The starting design is a helical minibinder of 93 residues, modelled with its first two helices lying against a mostly helical patch of its target, the bifunctional ligase/repressor BirA from Planctomycetia.

Target sequence: MTHYERAIEIQQRLDVVLGLVAAGQLSTPQIADELGVSTATVSRCIEALRKQGHHIKAEKLDGQWCYRLLERMTNRSTKLTKAGKP

Starting design: SRDEAVRATLELARRLLRDLPRVKNAEITKYVLIAIAHIVGRRFANNREGRRRIIALLIEAVREALRRDLSEEEREFVREFLRSLEEELRRLN

This is the structural model for those sequences.
């Protein structure tokens, strides 16, 4: 397997993880179980998604850590926010 | 049991599909559908009967999701997904 083919495989996994996070209220172990991978692998996917600009927040609900996707707003230099530019 | 994978997968898919109207974002809808397809493919890779059963049940769940308040762009992604499920079921029958 080439480095290129491996990169495509990694991105496909990231897309799946993003879909599960977008549904909300799934913990790292729950995502790992659905995908058949380790929790370490899921944590690495979350880190990679954050680096791609997805805003993923870890929240504790009823004593359980879950991920939630906040509106996809990235570190891009749109710099326009809720208010006008200063 | 043999049916546990089907039930668990359907439950997860219905949960993911139920939240689509709340998200109101076609890009997110696309990723949700990709996740469902991946999980079905992974869990039923070597189980033709299980795959046939989950596909049939998923078609019903996706049709219900189309009855909800989706944007036109979201609706188009969901319709494309429905068509692919229907084609897969034909190949499995």
């Amino acid at each position: 397997m080439t480095h290129y083919e491996r990169a495509i495989e990694i991105q496909q996994r990231l897309d799946v993880v993003l879909g599960l996070v977008a549904a909300g209220q799934l913990s790292t172990p729950q995502i790992a179980d659905e995908l058949g991978v380790s929790t370490a692998t899921v944590s690495r996917c979350i880190e990679a998604l954050r680096k791609q600009g997805h805003h993923i927040k870890a929240e504790k609900l009823d004593g359980q850590w879950c991920y939630r996707l906040l509106e996809r707003m990235t570190n891009r230099s749109t710099k326009l926010t809720k208010a006008g530019k200063p | 049991s043999r049916d546990e994978a089907v039930r668990a997968t359907l439950e997860l898919a219905r949960r993911l599909l139920r939240d689509l109207p709340r998200v109101k974002n076609a890009e997110i809808t696309k990723y949700v559908l990709i996740a469902i397809a991946h999980i079905v493919g992974r869990r039923f890779a070597n189980n033709r009967e299980g795959r046939r059963r989950i596909i049939a049940l998923l078609i019903e769940a996706v049709r219900e999701a189309l009855r909800r308040d989706l944007s036109e762009e979201e609706r188009e992604f969901v319709r494309e997904f429905l068509r692919s499920l229907e084609e897969e079921l034909r190949r499995l029958n």

Every structure here is predicted, and every verdict on binding is computed from those structures rather than measured.

On the binder's first helix, L12 rests against target E34, L16 meets target A23, and R15 hydrogen-bonds to the backbone of target Q25. Along its second helix, I28 touches target L69, Y31 lies against target D15 and L18, A35 fits against target V16, G19 and L20, and H38 meets target V16. Farther on, binder R42 hydrogen-bonds to the target backbone at E34 and L35, while binder R43 forms a salt bridge with target E34. Each round mutates the current lead, meaning the best design so far.

Binder V32, on the second helix, only grazes target G19 and A22. How would you describe the predicted impact of V32S on binding? Negative, most likely, so the starting design remains the current lead. The variant has no reliable pose to inspect, but serine is more polar than valine and may offer too little hydrophobic surface to these small target residues.

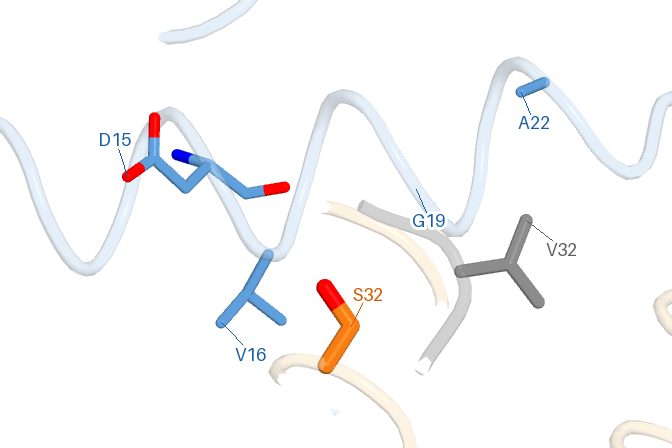
V32S laid onto the earlier design's pose, with the old side chain gray, the new one orange, and target D15, V16, G19 and A22 blue. Dashes in these pictures mark polar contacts in a single prediction; only those that persist from model to model count as bonds in the text.

Binder R43, late in the second helix, pairs its positive charge with target E34. How should R43N rank against the current lead? About level in predicted binding, and arginine stays. The shorter, neutral asparagine makes only glancing contact with E34, which suggests that the salt bridge contributes little.

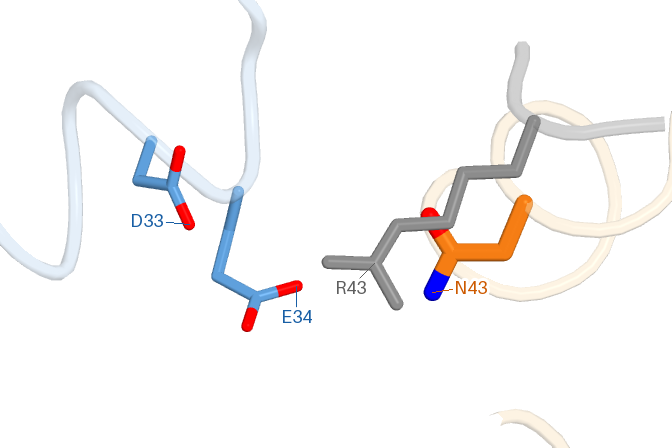
R43N beside target D33 and E34.

Back at binder V32, with its light touch on target G19 and A22, is complex formation favoured or disfavoured by V32Q? Disfavoured, the prediction says, and valine is retained. The variant cannot be placed on the target with confidence. Since a small polar residue and a longer one both fall short, nonpolar character probably matters here.

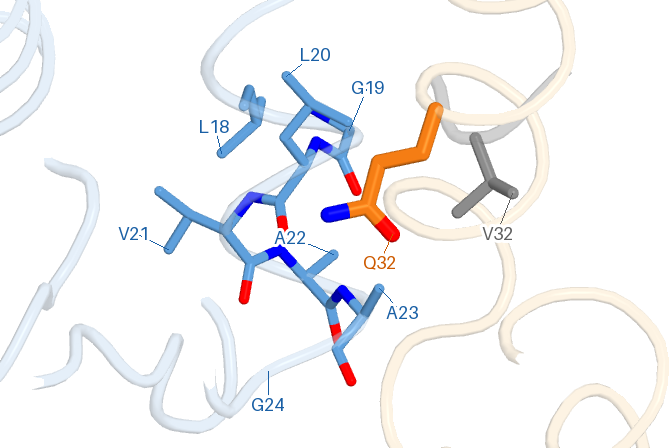
V32Q overlaid on the earlier design's pose, near target G19, A22 and A23.

Binder V23 lies in the loop between the first two helices and has no consistent target contact. Is V23I good or bad news for binding? Good news: predicted binding rises, and the variant becomes the current lead. Isoleucine, larger by one carbon, reaches target A23. Binder D19 and V32 now also settle against that alanine, and binder R22 hydrogen-bonds to the backbone of target A22, so the extra bulk may help seat the whole region.

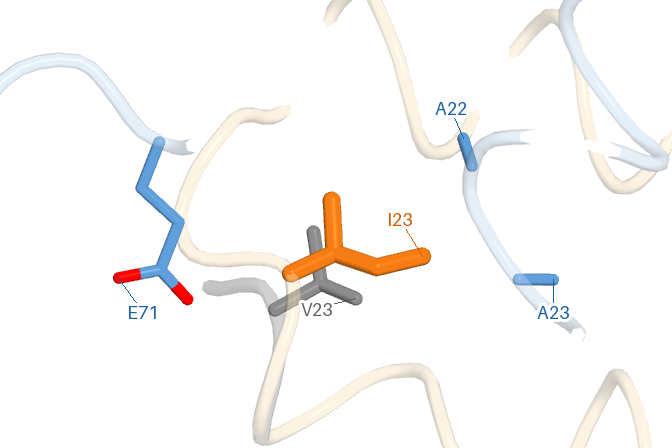
V23I with target A22, A23 and E71.

Binder N47 sits in the loop after the second helix, without a regular partner on the target. Would one anticipate N47D to bind differently from the current lead? No, comparable binding is predicted, and the mutation is left behind. Aspartate finds no partner either. Binder I23 loses its contact with target A23, apparently at little cost.

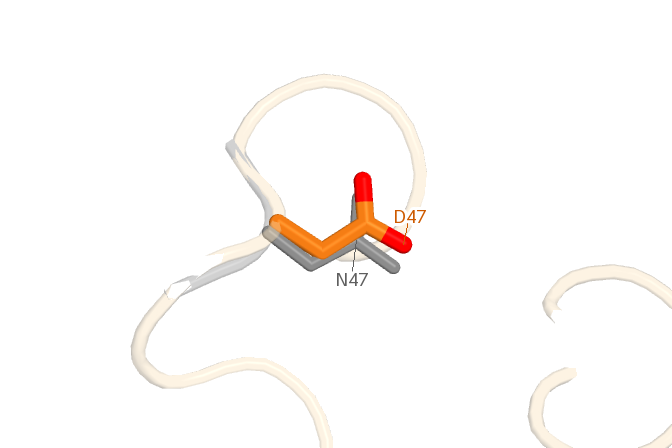
N47D, with no target residue near enough to draw.

Binder L16, on the first helix, presses against target A23. What impact is L16K expected to have on binding? A strongly negative one, so leucine stays. No dependable pose emerges for the variant. A likely explanation is that lysine brings a charge to a nonpolar spot, where it would have to shed water with nothing to compensate.

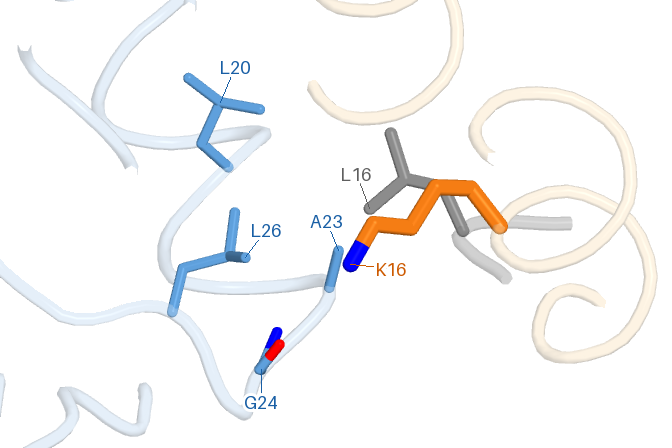
L16K among target L20, A23, G24 and L26.

In the current lead, binder V32 nestles against target G19 and A23. Where should V32R rank in predicted binding? Far below the current lead, which stands. The variant's placement is uncertain. Glycine and alanine let a neighbouring helix come very close, probably leaving little room for a long, charged arginine, and all three replacements point to a preference for something compact and nonpolar.

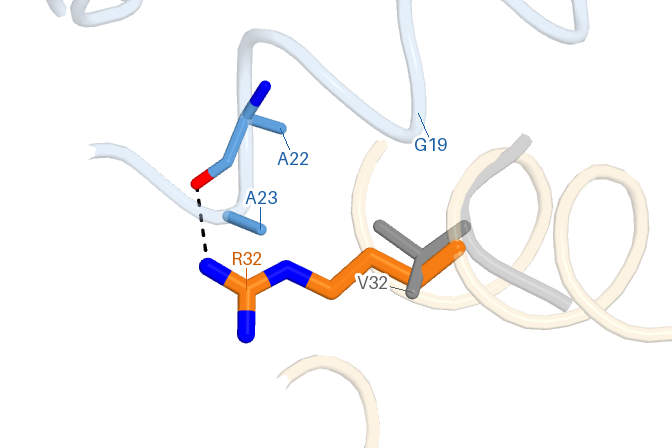
V32R facing target G19, A22 and A23.

Binder R42, on the second helix, leans on target L35 in the current lead. Does R42F favour or disfavour complex formation? It is predicted to disfavour it, and arginine is kept. There is no trustworthy pose to explain why. A rigid ring may fit poorly where a flexible chain lay, and it cannot offer the hydrogen bonds to the target backbone that arginine makes in the starting design.

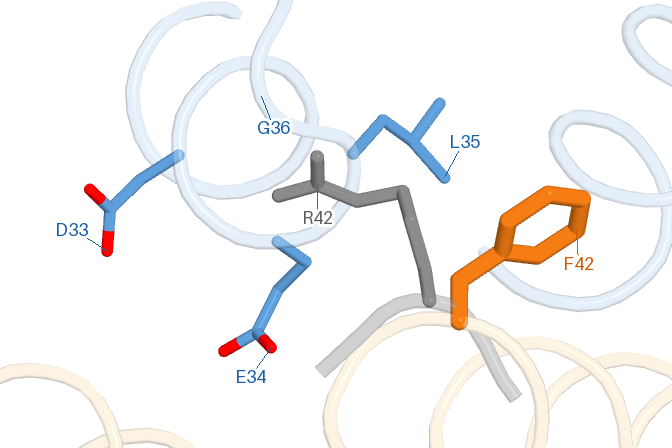
R42F superimposed on the earlier design's pose, beside target D33, E34, L35 and G36.

Binder D19, on the first helix, touches target A23. What sort of news is D19N for binding? Very good news: predicted binding rises sharply, and D19N joins V23I in the current lead. Asparagine keeps the contact and adds a hydrogen bond to the backbone of target A23. Its amide can donate to a backbone carbonyl, which a charged aspartate cannot do, and this plausibly explains the gain. The improvement comes even though binder R22 loses its bond to target A22 and binder I23 slips off target A23.

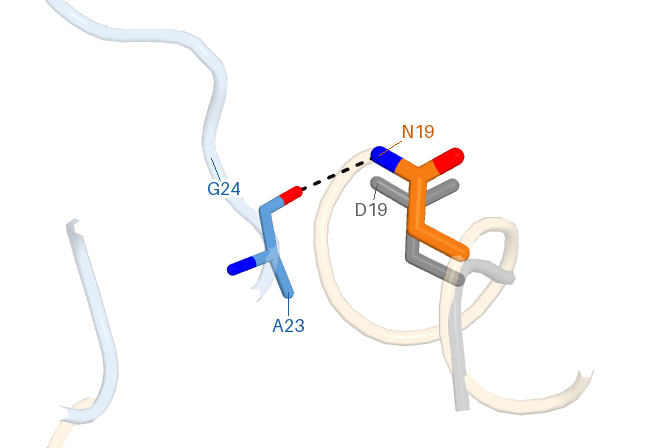
D19N next to target A23 and G24.

Binder H38, on the second helix, lies against target V16. Would one anticipate H38I to bind better or less well than the current lead? Much weaker binding is predicted, so histidine remains. Isoleucine still meets V16, while binder I28 loses touch with target L69. The local contacts do not explain so large a drop, though a side chain that branches next to the backbone might shift how the helix sits.

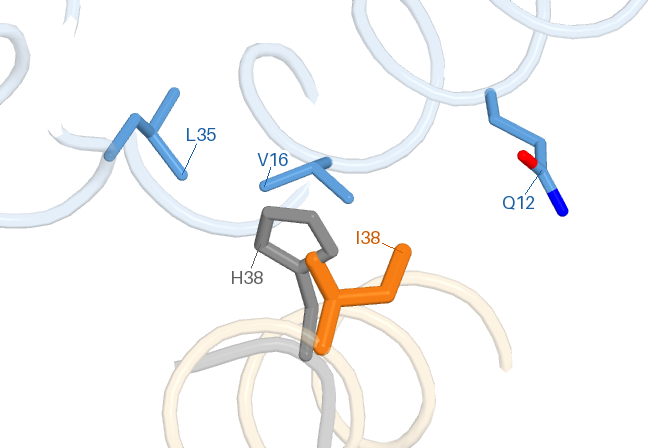
H38I with target Q12, V16 and L35.

Binder E74, on the fourth helix, makes no lasting contact with the target. How would you describe the impact of E74Q on modelled binding? Positive, most likely, and it is carried forward with V23I and D19N. Glutamine does not engage the target either, but binder K24 and N25 gain backbone hydrogen bonds to target E71. Any effect seems indirect, perhaps through the removal of a negative charge, and the contacts do not reveal the link.

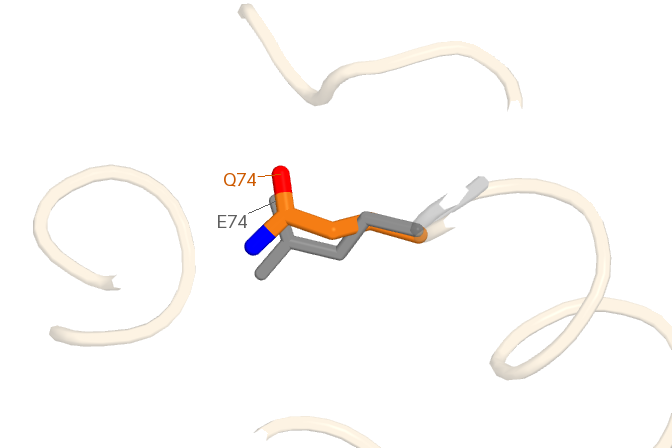
E74Q, with no target residue within drawing range.

Binder L16 now rests on both L20 and A23 of the target. How should L16T rank against the current lead? Far below it in computed binding, so the mutation is dropped. Threonine keeps A23 but misses L20. Binder R15 also loses its packing and hydrogen bond at target G24, its backbone partner in the current lead, and a new contact between binder I39 and target E34 does not make up the difference. Together with L16K, this suggests that the position needs both reach and hydrophobicity.

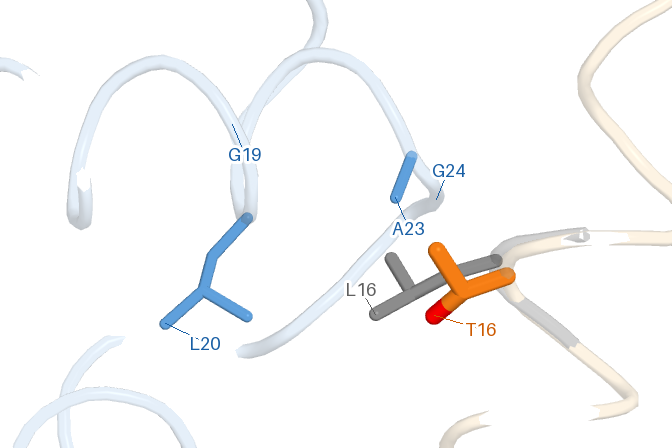
L16T near target G19, L20, A23 and G24.

Binder K24, in the first loop, makes a backbone hydrogen bond to target E71 and lies against target M73. Is complex formation favoured or disfavoured by K24N? Neither, by prediction, and the current lead is unchanged. Asparagine merely brushes E71 and leaves M73, so the lysine's contacts appear dispensable.

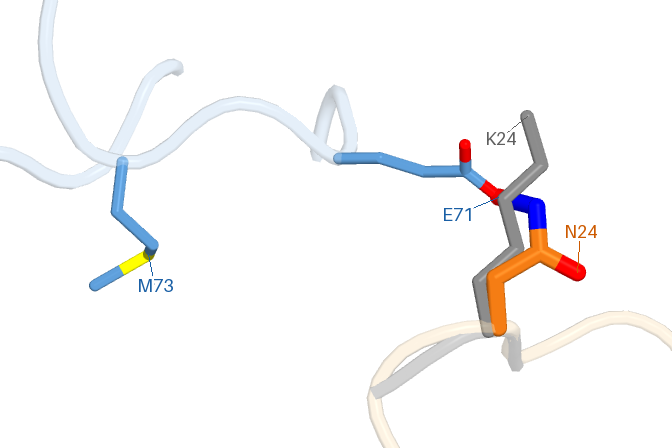
K24N alongside target E71 and M73.

Binder I28, early in the second helix, contacts L69 on a target strand. Is I28L good or bad news for binding? It is neutral news in the prediction, and isoleucine stays. Leucine reaches target L18 and E71 as well as L69, but binder R15 gives up its packing and hydrogen bond at target G24. The gains and losses may simply cancel.

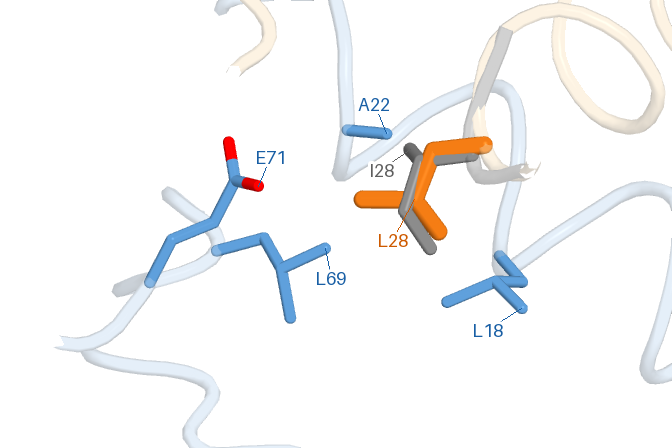
I28L amid target L18, A22, L69 and E71.

Returning to binder H38 and its contact with target V16, would one anticipate H38M to change binding? No, comparable binding is expected, and the current lead keeps histidine. Methionine holds on to V16. Binder I39 and R42 pick up target E34 and G36 respectively, while binder I28 loses target L69 and binder A35 loses target G19. A flexible, unbranched chain may adapt where isoleucine cannot. The L69 contact disappears in both variants, so its loss alone is unlikely to explain H38I.

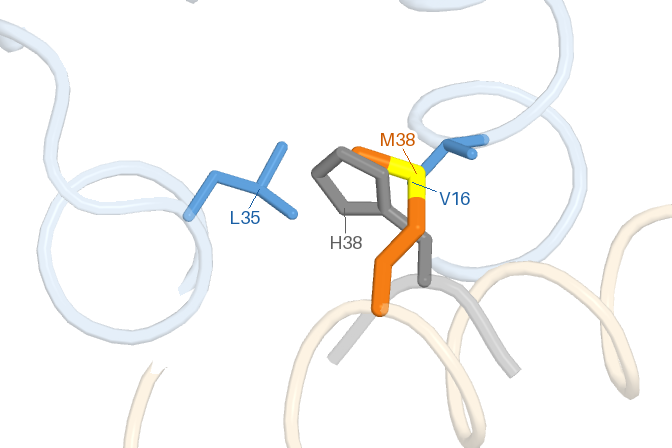
H38M beside target V16 and L35.

Binder K24 still has its backbone bond to target E71 and its contact with target M73. What is the predicted impact of K24G on binding? Negligible, most likely, and it is not adopted. Glycine has no stable target contact, and binder N25 also loses its bond to E71. This casts doubt on those loop bonds as the source of the gain from E74Q.

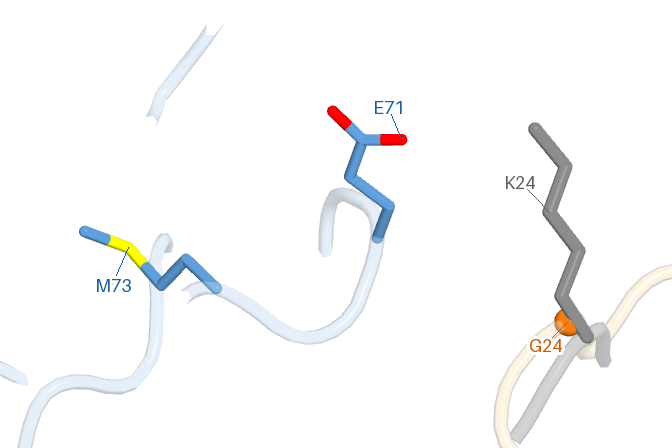
K24G with target E71 and M73.

Binder Y31, on the second helix, covers target D15 and L18. Where should Y31K rank in predicted binding? Level with the current lead, which retains tyrosine. Lysine touches both residues and adds a salt bridge with target D15, while binder N25 loses its backbone bond to target E71. Its hydrocarbon stem probably stands in for the ring, with the charge pair bringing no clear net benefit.

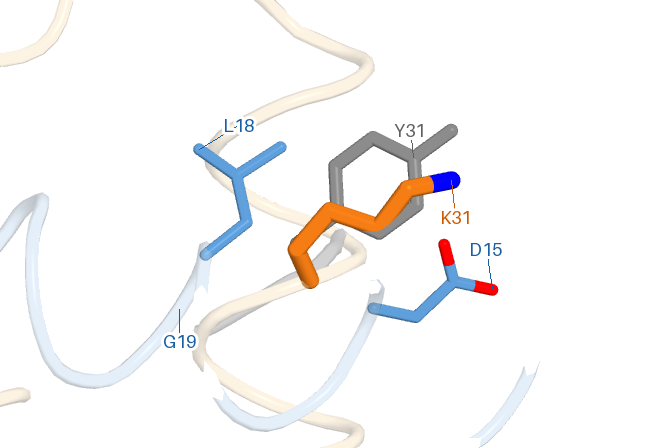
Y31K near target D15, L18 and G19.

The best design of the series carries V23I, D19N and E74Q. It ranks far above the start in predicted binding, and its interface is modelled with confidence.

Final design: SRDEAVRATLELARRLLRNLPRIKNAEITKYVLIAIAHIVGRRFANNREGRRRIIALLIEAVREALRRDLSEEQREFVREFLRSLEEELRRLN

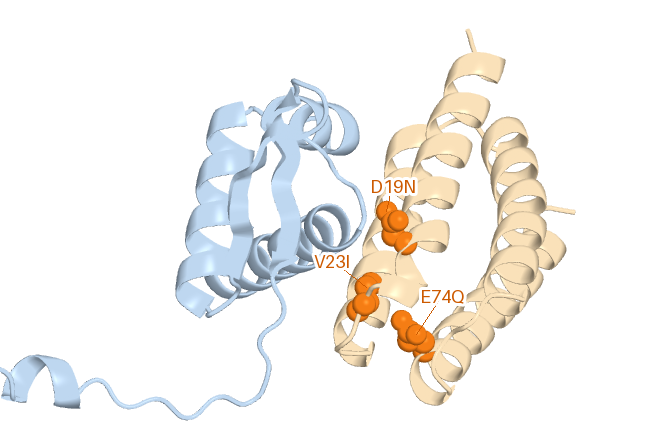
The whole final complex, with the target pale blue, the binder pale orange, and side chains that differ from the start as orange spheres.

Against this target, the predictions favour a close, largely nonpolar fit around target G19, L20 and A23, edged by hydrogen bonds to exposed backbone. On the binder, that means a hydrophobic side chain with leucine's reach at 16, a compact nonpolar one such as valine at 32, and a neutral hydrogen-bond donor such as asparagine at 19. Histidine or methionine suits binder position 38, opposite target V16, and arginine suits 42, where it can bond to the target backbone at E34 and L35. Binder A35 and I39 also meet target L20 in the final model, though neither is varied here.

The predictions also prefer isoleucine at binder position 23 and glutamine at 74, although neither has a steady target contact in the final model. They tolerate the replacements tried at binder positions 24, 28, 31, 43 and 47, including those that add or remove a salt bridge. What they disfavour in the binder is a charged or short polar residue at 16, a polar or long charged one at 32, isoleucine at 38 and phenylalanine at 42.